# Side-chain replacements in a nanobody against a small zinc finger protein

The starting design is a nanobody that sets all three of its binding loops, CDR1 to CDR3, against a small CPxCG-related zinc finger protein from Porphyromonadaceae.

Target sequence: MRAHRPLNFSFAEKPVNCPACGKNSVVDVVYAPMDEATAEAVRQGKLIQGNEDPSAPHPCWGCTSCGTVFFCEE

Starting nanobody: QVQLVESGGGLVQAGGSLRLSCAASRRYFTYYPMAWFRQAPGKEREFVAKISRKGRRTTYGDSVKGRFTISRDNAEYLVYLQMDSLKPEDTAVYYCAAAYPSSTSTDPSKYPYWGQGTQVTVSS

Structure prediction before any mutation:
């Protein structure tokens, strides 16, 4: 269970620093099935594995320091 | 393992039209911006067109702008490339590709997922 909800902020480009916590920890979110390369990138803090469930939100980026997620502009 | 499959290529006379399709095998590709690239023999892969994850924003390479239209149908997991006013210099293998969700790039190195390609040949 998570009480934290994704922020509804949208960005045209990947934020350099997390707009919530200020740290340089913003990485891409991917939705492909976990394979060895993706698992390694997630362990290294280079990617976040997102939730592909159609009912879930689908952000574009997340902060690995504070967990805040961010959406792409359309 | 290939999860994007292009189709619709073939031989066509200059001035003609073709419509390429890219079928994704999984729903999660609807969360990704998609693009078409092409590669002629002896040349580097060239950006053709890209479309945002919801389909509202499109971008075209200068050589195809005004002649090609990219679109997508997320309910059917499809991306299309309508190619009109075809020229012999459009002859190439055309590839469908998916970027990371955040990508705005036209650089093929920023696209982790690729189809196997479909040949388009435009005769003079």
């Amino acid at each position: 269970m998570r009480a934290h909800r994704p922020l509804n902020f949208s960005f045209a480009e990947k934020p350099v620093n997390c707009p919530a916590c200020g740290k340089n920890s913003v990485v891409d979110v991917v939705y492909a099935p976990m394979d060895e390369a993706t698992a390694e990138a997630v362990r290294q803090g280079k990617l976040i594995q997102g939730n592909e469930d159609p009912s879930a939100p689908h952000p574009c980026w997340g902060c690995t320091s504070c967990g805040t997620v961010f959406f792409c502009e359309e | 393992q290939v999860q994007l499959v292009e189709s619709g290529g073939g031989l066509v006379q200059a001035g003609g039209s073709l419509r390429l399709s890219c079928a994704a095998s999984r729903r999660y590709f609807t969360y990704y911006p998609m693009a078409w690239f092409r590669q002629a023999p002896g040349k580097e892969r060239e950006f053709v067109a890209k479309i945002s994850r919801k389909g509202r924003r499109t971008t075209y390479g200068d050589s195809v702008k005004g002649r090609f239209t990219i679109s997508r149908d997320n309910a059917e997991y499809l991306v299309y490339l309508q190619m009109d006013s075809l020229k012999p210099e459009d002859t190439a293998v055309y590839y469908c590709a998916a970027a990371y969700p955040s990508s705005t790039s036209t650089d093929p190195s920023k696209y982790p997922y690729w189809g196997q390609g479909t040949q388009v040949t435009v005769s003079s």

Numbering runs sequentially along each chain, without an antibody scheme. CDR1 lies against target Tyr31 to Pro33 and the loop around Glu52. CDR2 meets target His58, Cys60 and the terminal Glu74, while CDR3 covers the strands carrying Asp28 and Trp61.

All structures are computed, as is every verdict on whether binding improves, suffers or holds; nothing is measured. Each variant is compared with the reference, the best design up to that point.

## Arg53Leu

Binder Arg53 hydrogen-bonds to the backbone of target His58 and rests against His58 and Cys60. What does leucine do here?

The replacement is predicted to be harmful. No reliable pose emerges, but leucine's side chain cannot donate a hydrogen bond, which may account for the loss.

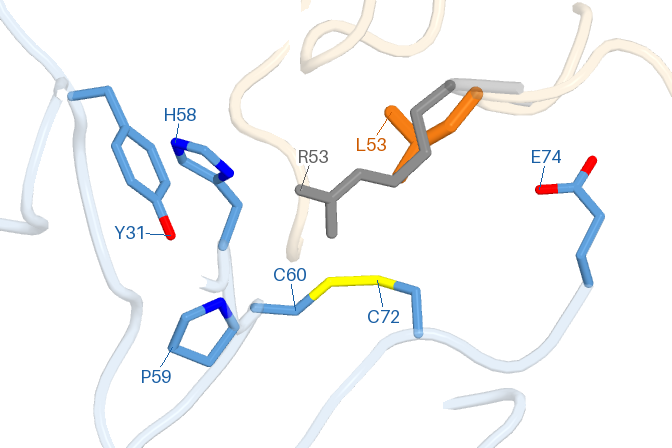
Arg53Leu near target His58, Cys60 and Glu74, with the old side chain gray, the new one orange and target residues blue. Throughout, dashed lines are the polar contacts of just the one model drawn; a bond that most other predictions lack is treated as absent in the text.

## Ser102Thr

Binder Ser102 hydrogen-bonds to target Asp28 and Trp61 and touches Cys60. How does threonine compare?

Threonine is predicted to be harmful, and the nanobody's placement becomes uncertain. Since the hydroxyl is retained, crowding by the added methyl group is a plausible cause.

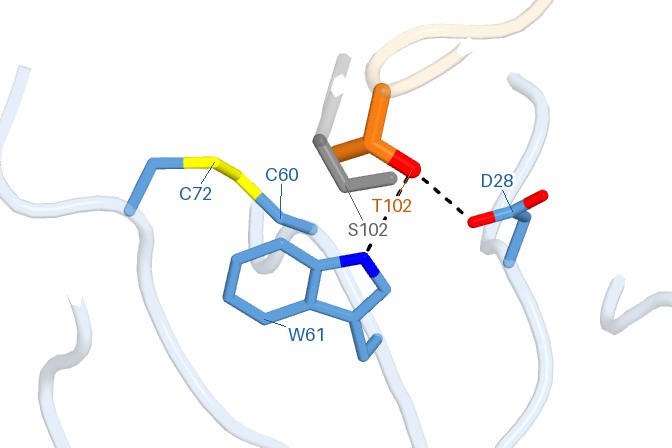
Ser102Thr beside target Asp28, Cys60 and Trp61.

## Ser52Ala

Binder Ser52 forms a hydrogen bond with target Glu74. What follows when alanine removes the hydroxyl?

This is predicted to be helpful, and the variant becomes the reference. Ala52 sits against Glu74, and binder Arg56 gains a backbone-to-backbone hydrogen bond with that glutamate. The smaller side chain may let CDR2 settle more closely around the target's end.

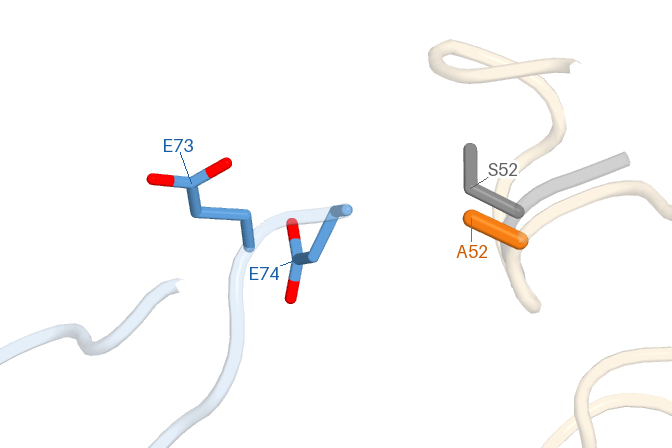
Ser52Ala with target Glu73 and Glu74.

## Arg56Lys

Binder Arg56 lies against target Glu74, forming a salt bridge and a backbone hydrogen bond. What is the effect of lysine?

The prediction is that it is harmless, with no real gain, so the reference keeps arginine. Lys56 preserves those interactions, probably because it too is long and positive. Binder Gly55 adds a backbone hydrogen bond to Glu74, and binder Arg53 reaches target Cys72.

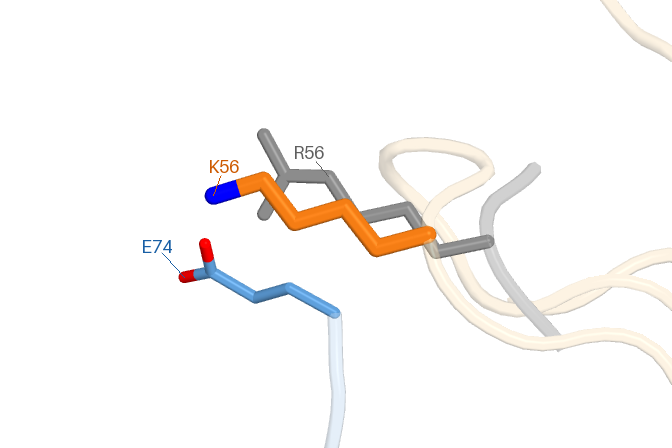
Arg56Lys next to target Glu74.

## Arg53Asn

Binder Arg53 still touches target His58 and bonds to its backbone. How does asparagine fare?

It is predicted to be very harmful, leaving no dependable pose. Asparagine can donate hydrogen bonds, so this result and leucine's together suggest a need for arginine's reach or charge.

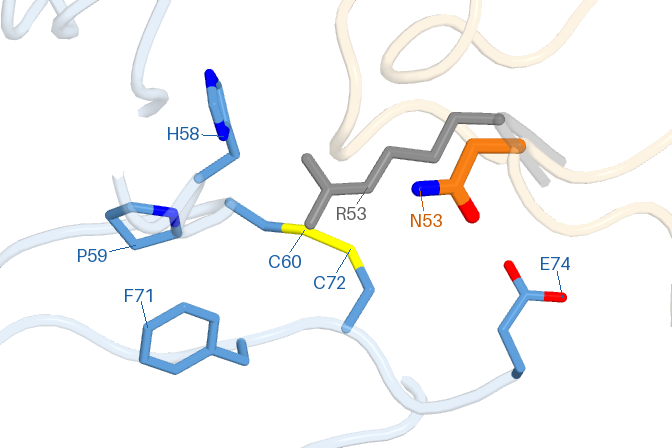
Arg53Asn among target His58, Pro59, Cys60 and Glu74.

## Ser102Phe

Binder Ser102 nestles against target Cys60 and Trp61, bonding to Asp28 and Trp61. What happens with phenylalanine?

The ring is predicted to be severely harmful. Its contacts cannot be assigned confidently, but a heavier penalty than threonine's fits a site with little spare room.

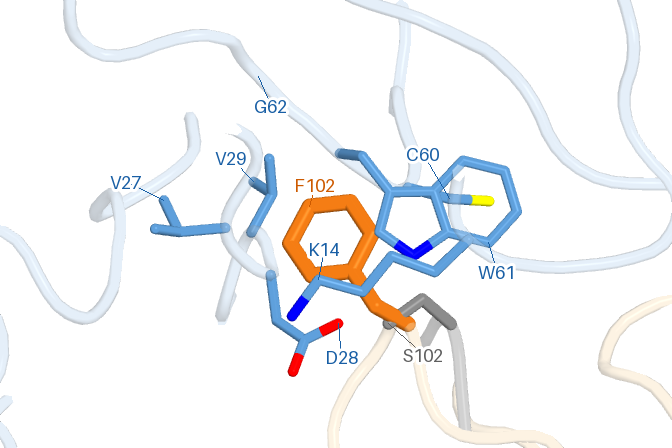
Ser102Phe laid onto the earlier design's pose, near target Asp28, Cys60 and Trp61.

## Arg56His

Binder Arg56 holds target Glu74 through both charge and backbone. What if histidine takes its place?

A strongly harmful effect is predicted, with no trustworthy pose. Histidine is shorter than arginine or lysine and mostly neutral, so it probably cannot maintain the salt bridge.

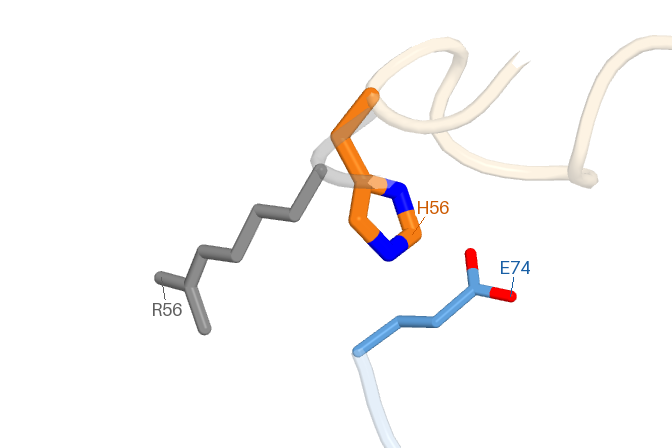
Arg56His beside target Glu74.

## Tyr113Ile

Binder Tyr113, at the end of CDR3, leans on target Ala32. How does isoleucine perform?

Isoleucine is predicted to be harmful. The binding arrangement is unresolved; perhaps a short, branched side chain cannot cover the surface that the flat ring does.

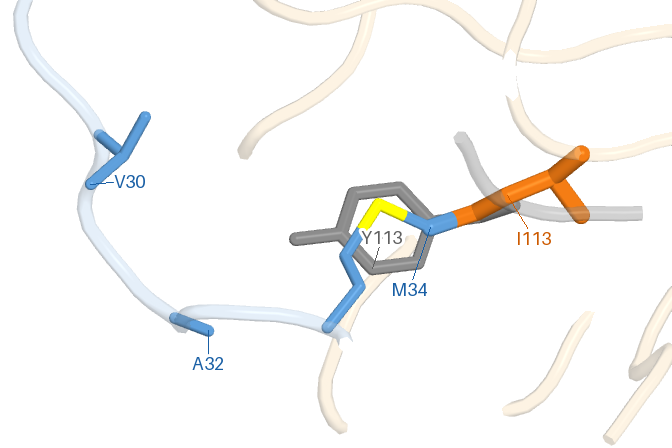
Tyr113Ile with target Val30, Ala32 and Met34.

## Tyr28Phe

Binder Tyr28 in CDR1 lies across target Tyr31, Ala32 and Pro33. What comes of phenylalanine, the same ring without the hydroxyl?

This replacement is predicted to be harmful, and the variant has no convincing pose. The contacts do not explain why, since the tyrosine shows no hydrogen bond to the target.

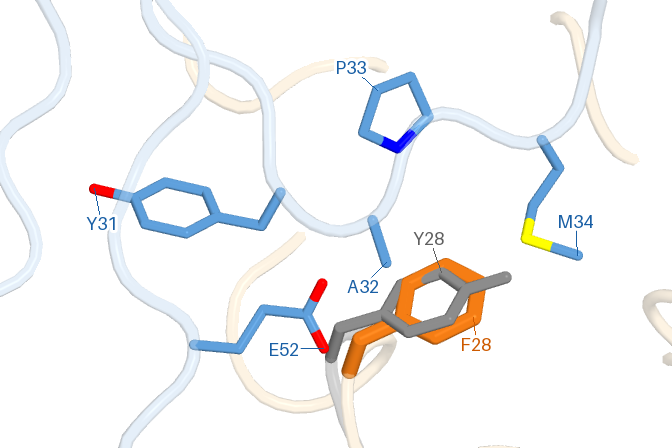
Tyr28Phe near target Tyr31, Ala32 and Pro33.

## Pro101Lys

Binder Pro101 in CDR3 rests on target Tyr31. What does a flexible, charged lysine change?

Lysine is predicted to be helpful and joins Ala52 in the reference. It only grazes target Asp28. Elsewhere, binder Arg27 trades target Pro54 for a salt bridge with Glu52, and binder Gly55 gains a backbone hydrogen bond to Glu74. Binder Tyr100 leaves target Val30, and binder Ser102 loses its bond to Asp28. The benefit may come from a freer loop or from positive charge near an acidic surface.

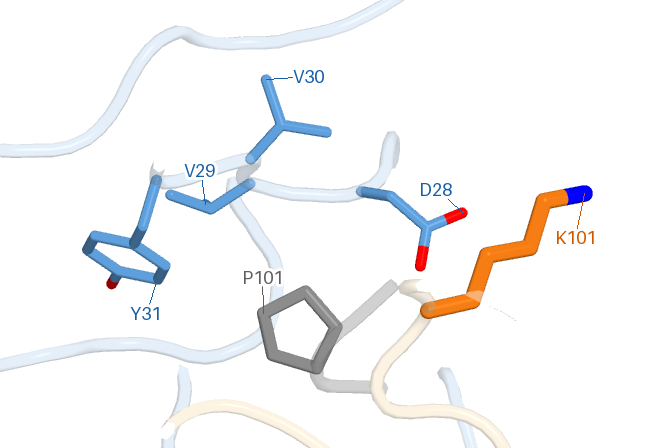
Pro101Lys along target Asp28, Val29, Val30 and Tyr31.

## Arg56Lys alongside Lys101

In this reference, binder Arg56 retains its salt bridge and backbone bond to target Glu74. How does lysine compare now?

Here it is predicted to be harmful. Lys56 keeps the backbone bond but lacks the salt bridge, and binder Ala52 and Gly55 lose their links to Glu74. Lysine seems an adequate substitute only where the charge pairing survives, so a result on one reference need not transfer to another.

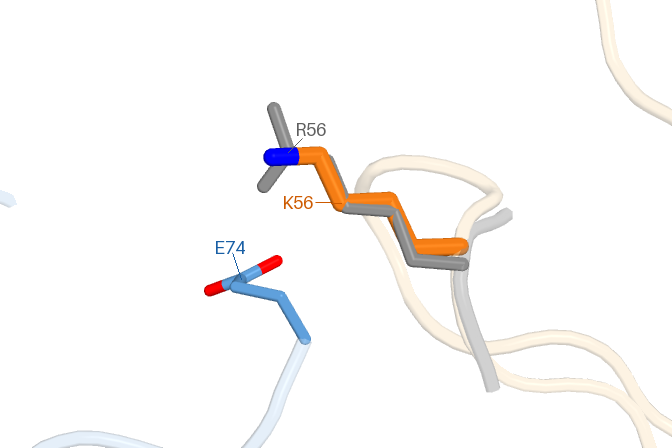
Arg56Lys with target Glu74.

## Pro33Thr

Binder Pro33 in CDR1 makes no consistent contact with the target. What does threonine do there?

It is predicted to be highly harmful, and the complex cannot be modelled with confidence. Proline restricts the backbone and may position the neighbouring binder Tyr31 and Tyr32 for their hydrogen bonds to the target.

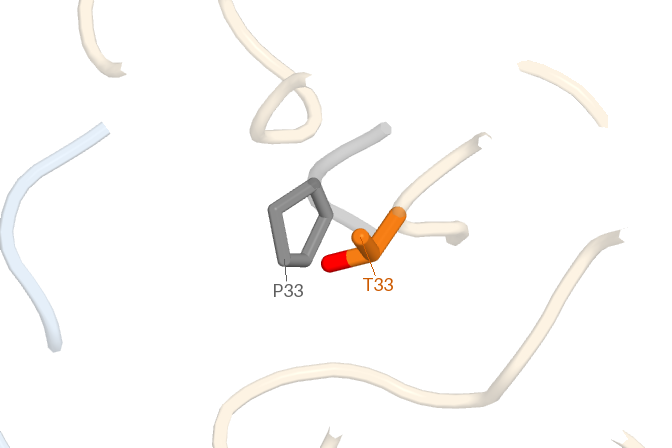
Pro33Thr, with no target residue close enough to be drawn.

## Lys50Arg

Binder Lys50 in CDR2 has no lasting partner on the target. What results from arginine?

The swap is predicted to be harmful. Arg50 finds no steady partner either. Binder Tyr100 and Lys101 gain contact with target Val30 and Asp28, respectively, but binder Arg27 and Arg56 lose their salt bridges and Gly55 its backbone bond. The bulkier tip may shift the loops indirectly.

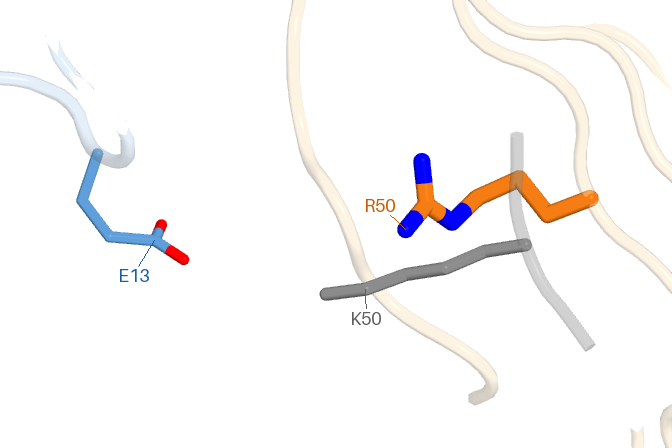
Lys50Arg with target Glu13.

## Tyr100Ile

Binder Tyr100 in CDR3 no longer touches the target consistently. How does isoleucine fare?

The replacement is predicted to be helpful and is carried into the reference. Ile100 presses against target Ala32, suggesting that a compact hydrophobic group suits this nonpolar patch. Binder Arg27 returns to target Pro54, giving up its salt bridge to Glu52, and binder Arg53 loses a salt bridge to Glu74.

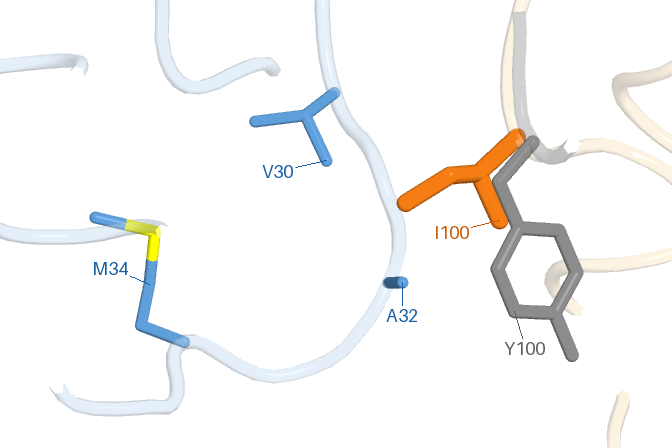
Tyr100Ile beside target Val30, Ala32 and Met34.

## Arg56Asn

Binder Arg56 remains paired with target Glu74 by salt bridge and backbone bond. What is the effect of asparagine?

Asparagine is predicted to be very harmful, yielding no reliable pose. As with histidine, the likely problem is too little reach and no positive charge.

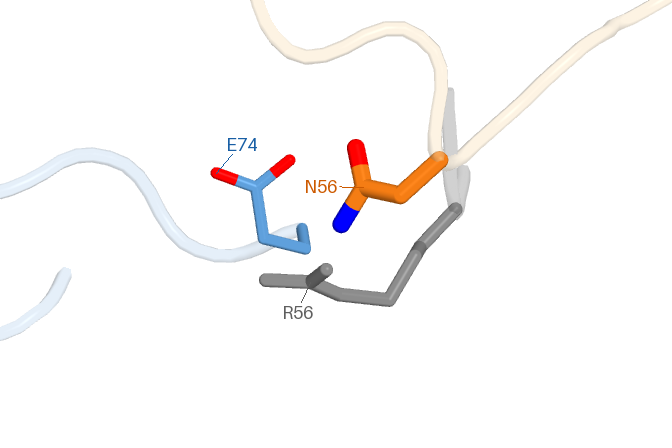
Arg56Asn near target Glu74.

## Arg57Lys

Binder Arg57 touches target Glu73 and Glu74, forming a salt bridge with Glu73. What happens with lysine?

It is predicted to be harmless but no improvement, so the reference stands. Lys57 still touches Glu73, without the salt bridge or the Glu74 contact, which suggests that those interactions contribute little.

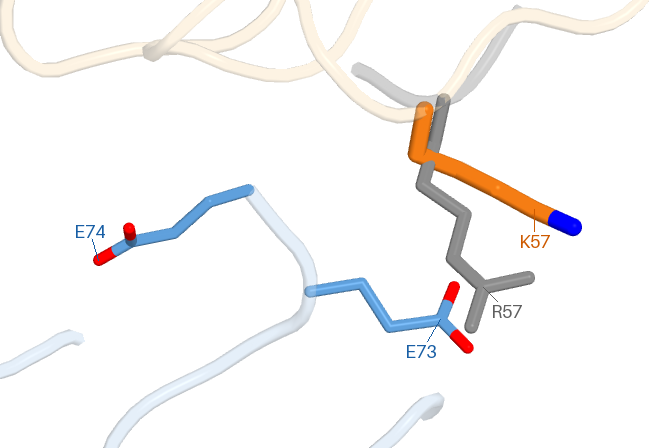
Arg57Lys beside target Glu73 and Glu74.

## Ser52Ala, Tyr100Ile and Pro101Lys together

The best design carries these three replacements. Its predicted binding is far better than the starting design's, although the modelled interface is only moderately certain.

Final nanobody: QVQLVESGGGLVQAGGSLRLSCAASRRYFTYYPMAWFRQAPGKEREFVAKIARKGRRTTYGDSVKGRFTISRDNAEYLVYLQMDSLKPEDTAVYYCAAAIKSSTSTDPSKYPYWGQGTQVTVSS

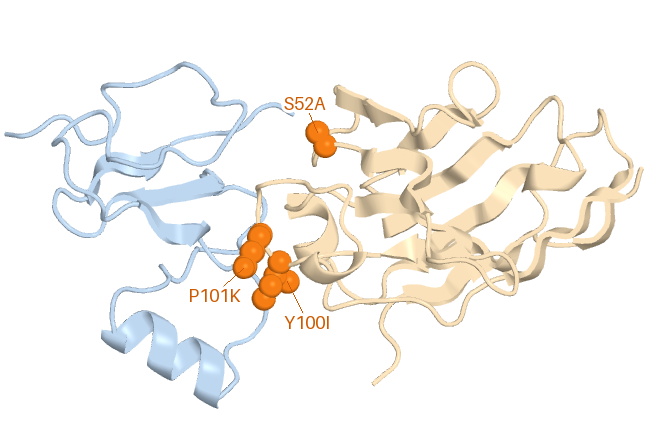
The whole final complex, with the target pale blue, the binder pale orange and the side chains changed by Ser52Ala, Tyr100Ile and Pro101Lys as orange spheres.

## What this target wants from a binder

The predictions favor a positive CDR2 wrapped around the target's acidic end, with the backbone of binder Lys54, Gly55 and Arg56 bonding to Glu74. They prefer a small alanine at binder position 52 and long, charged arginines at 53 and 56, while 57 accepts arginine or lysine.

In CDR1, binder Tyr28, Tyr31 and Tyr32 gather around target Tyr31. In CDR3, the predictions favor hydrophobic Ile100 and aromatic Tyr113 near target Ala32, Lys101 near target Asp28, and a small Ser102 against target Cys60 and Trp61.

They argue against shorter, neutral side chains at binder positions 53 and 56, added bulk at 102, isoleucine at 113 and phenylalanine at 28. They also favor keeping binder Pro33 and Lys50, even though neither steadily touches the target.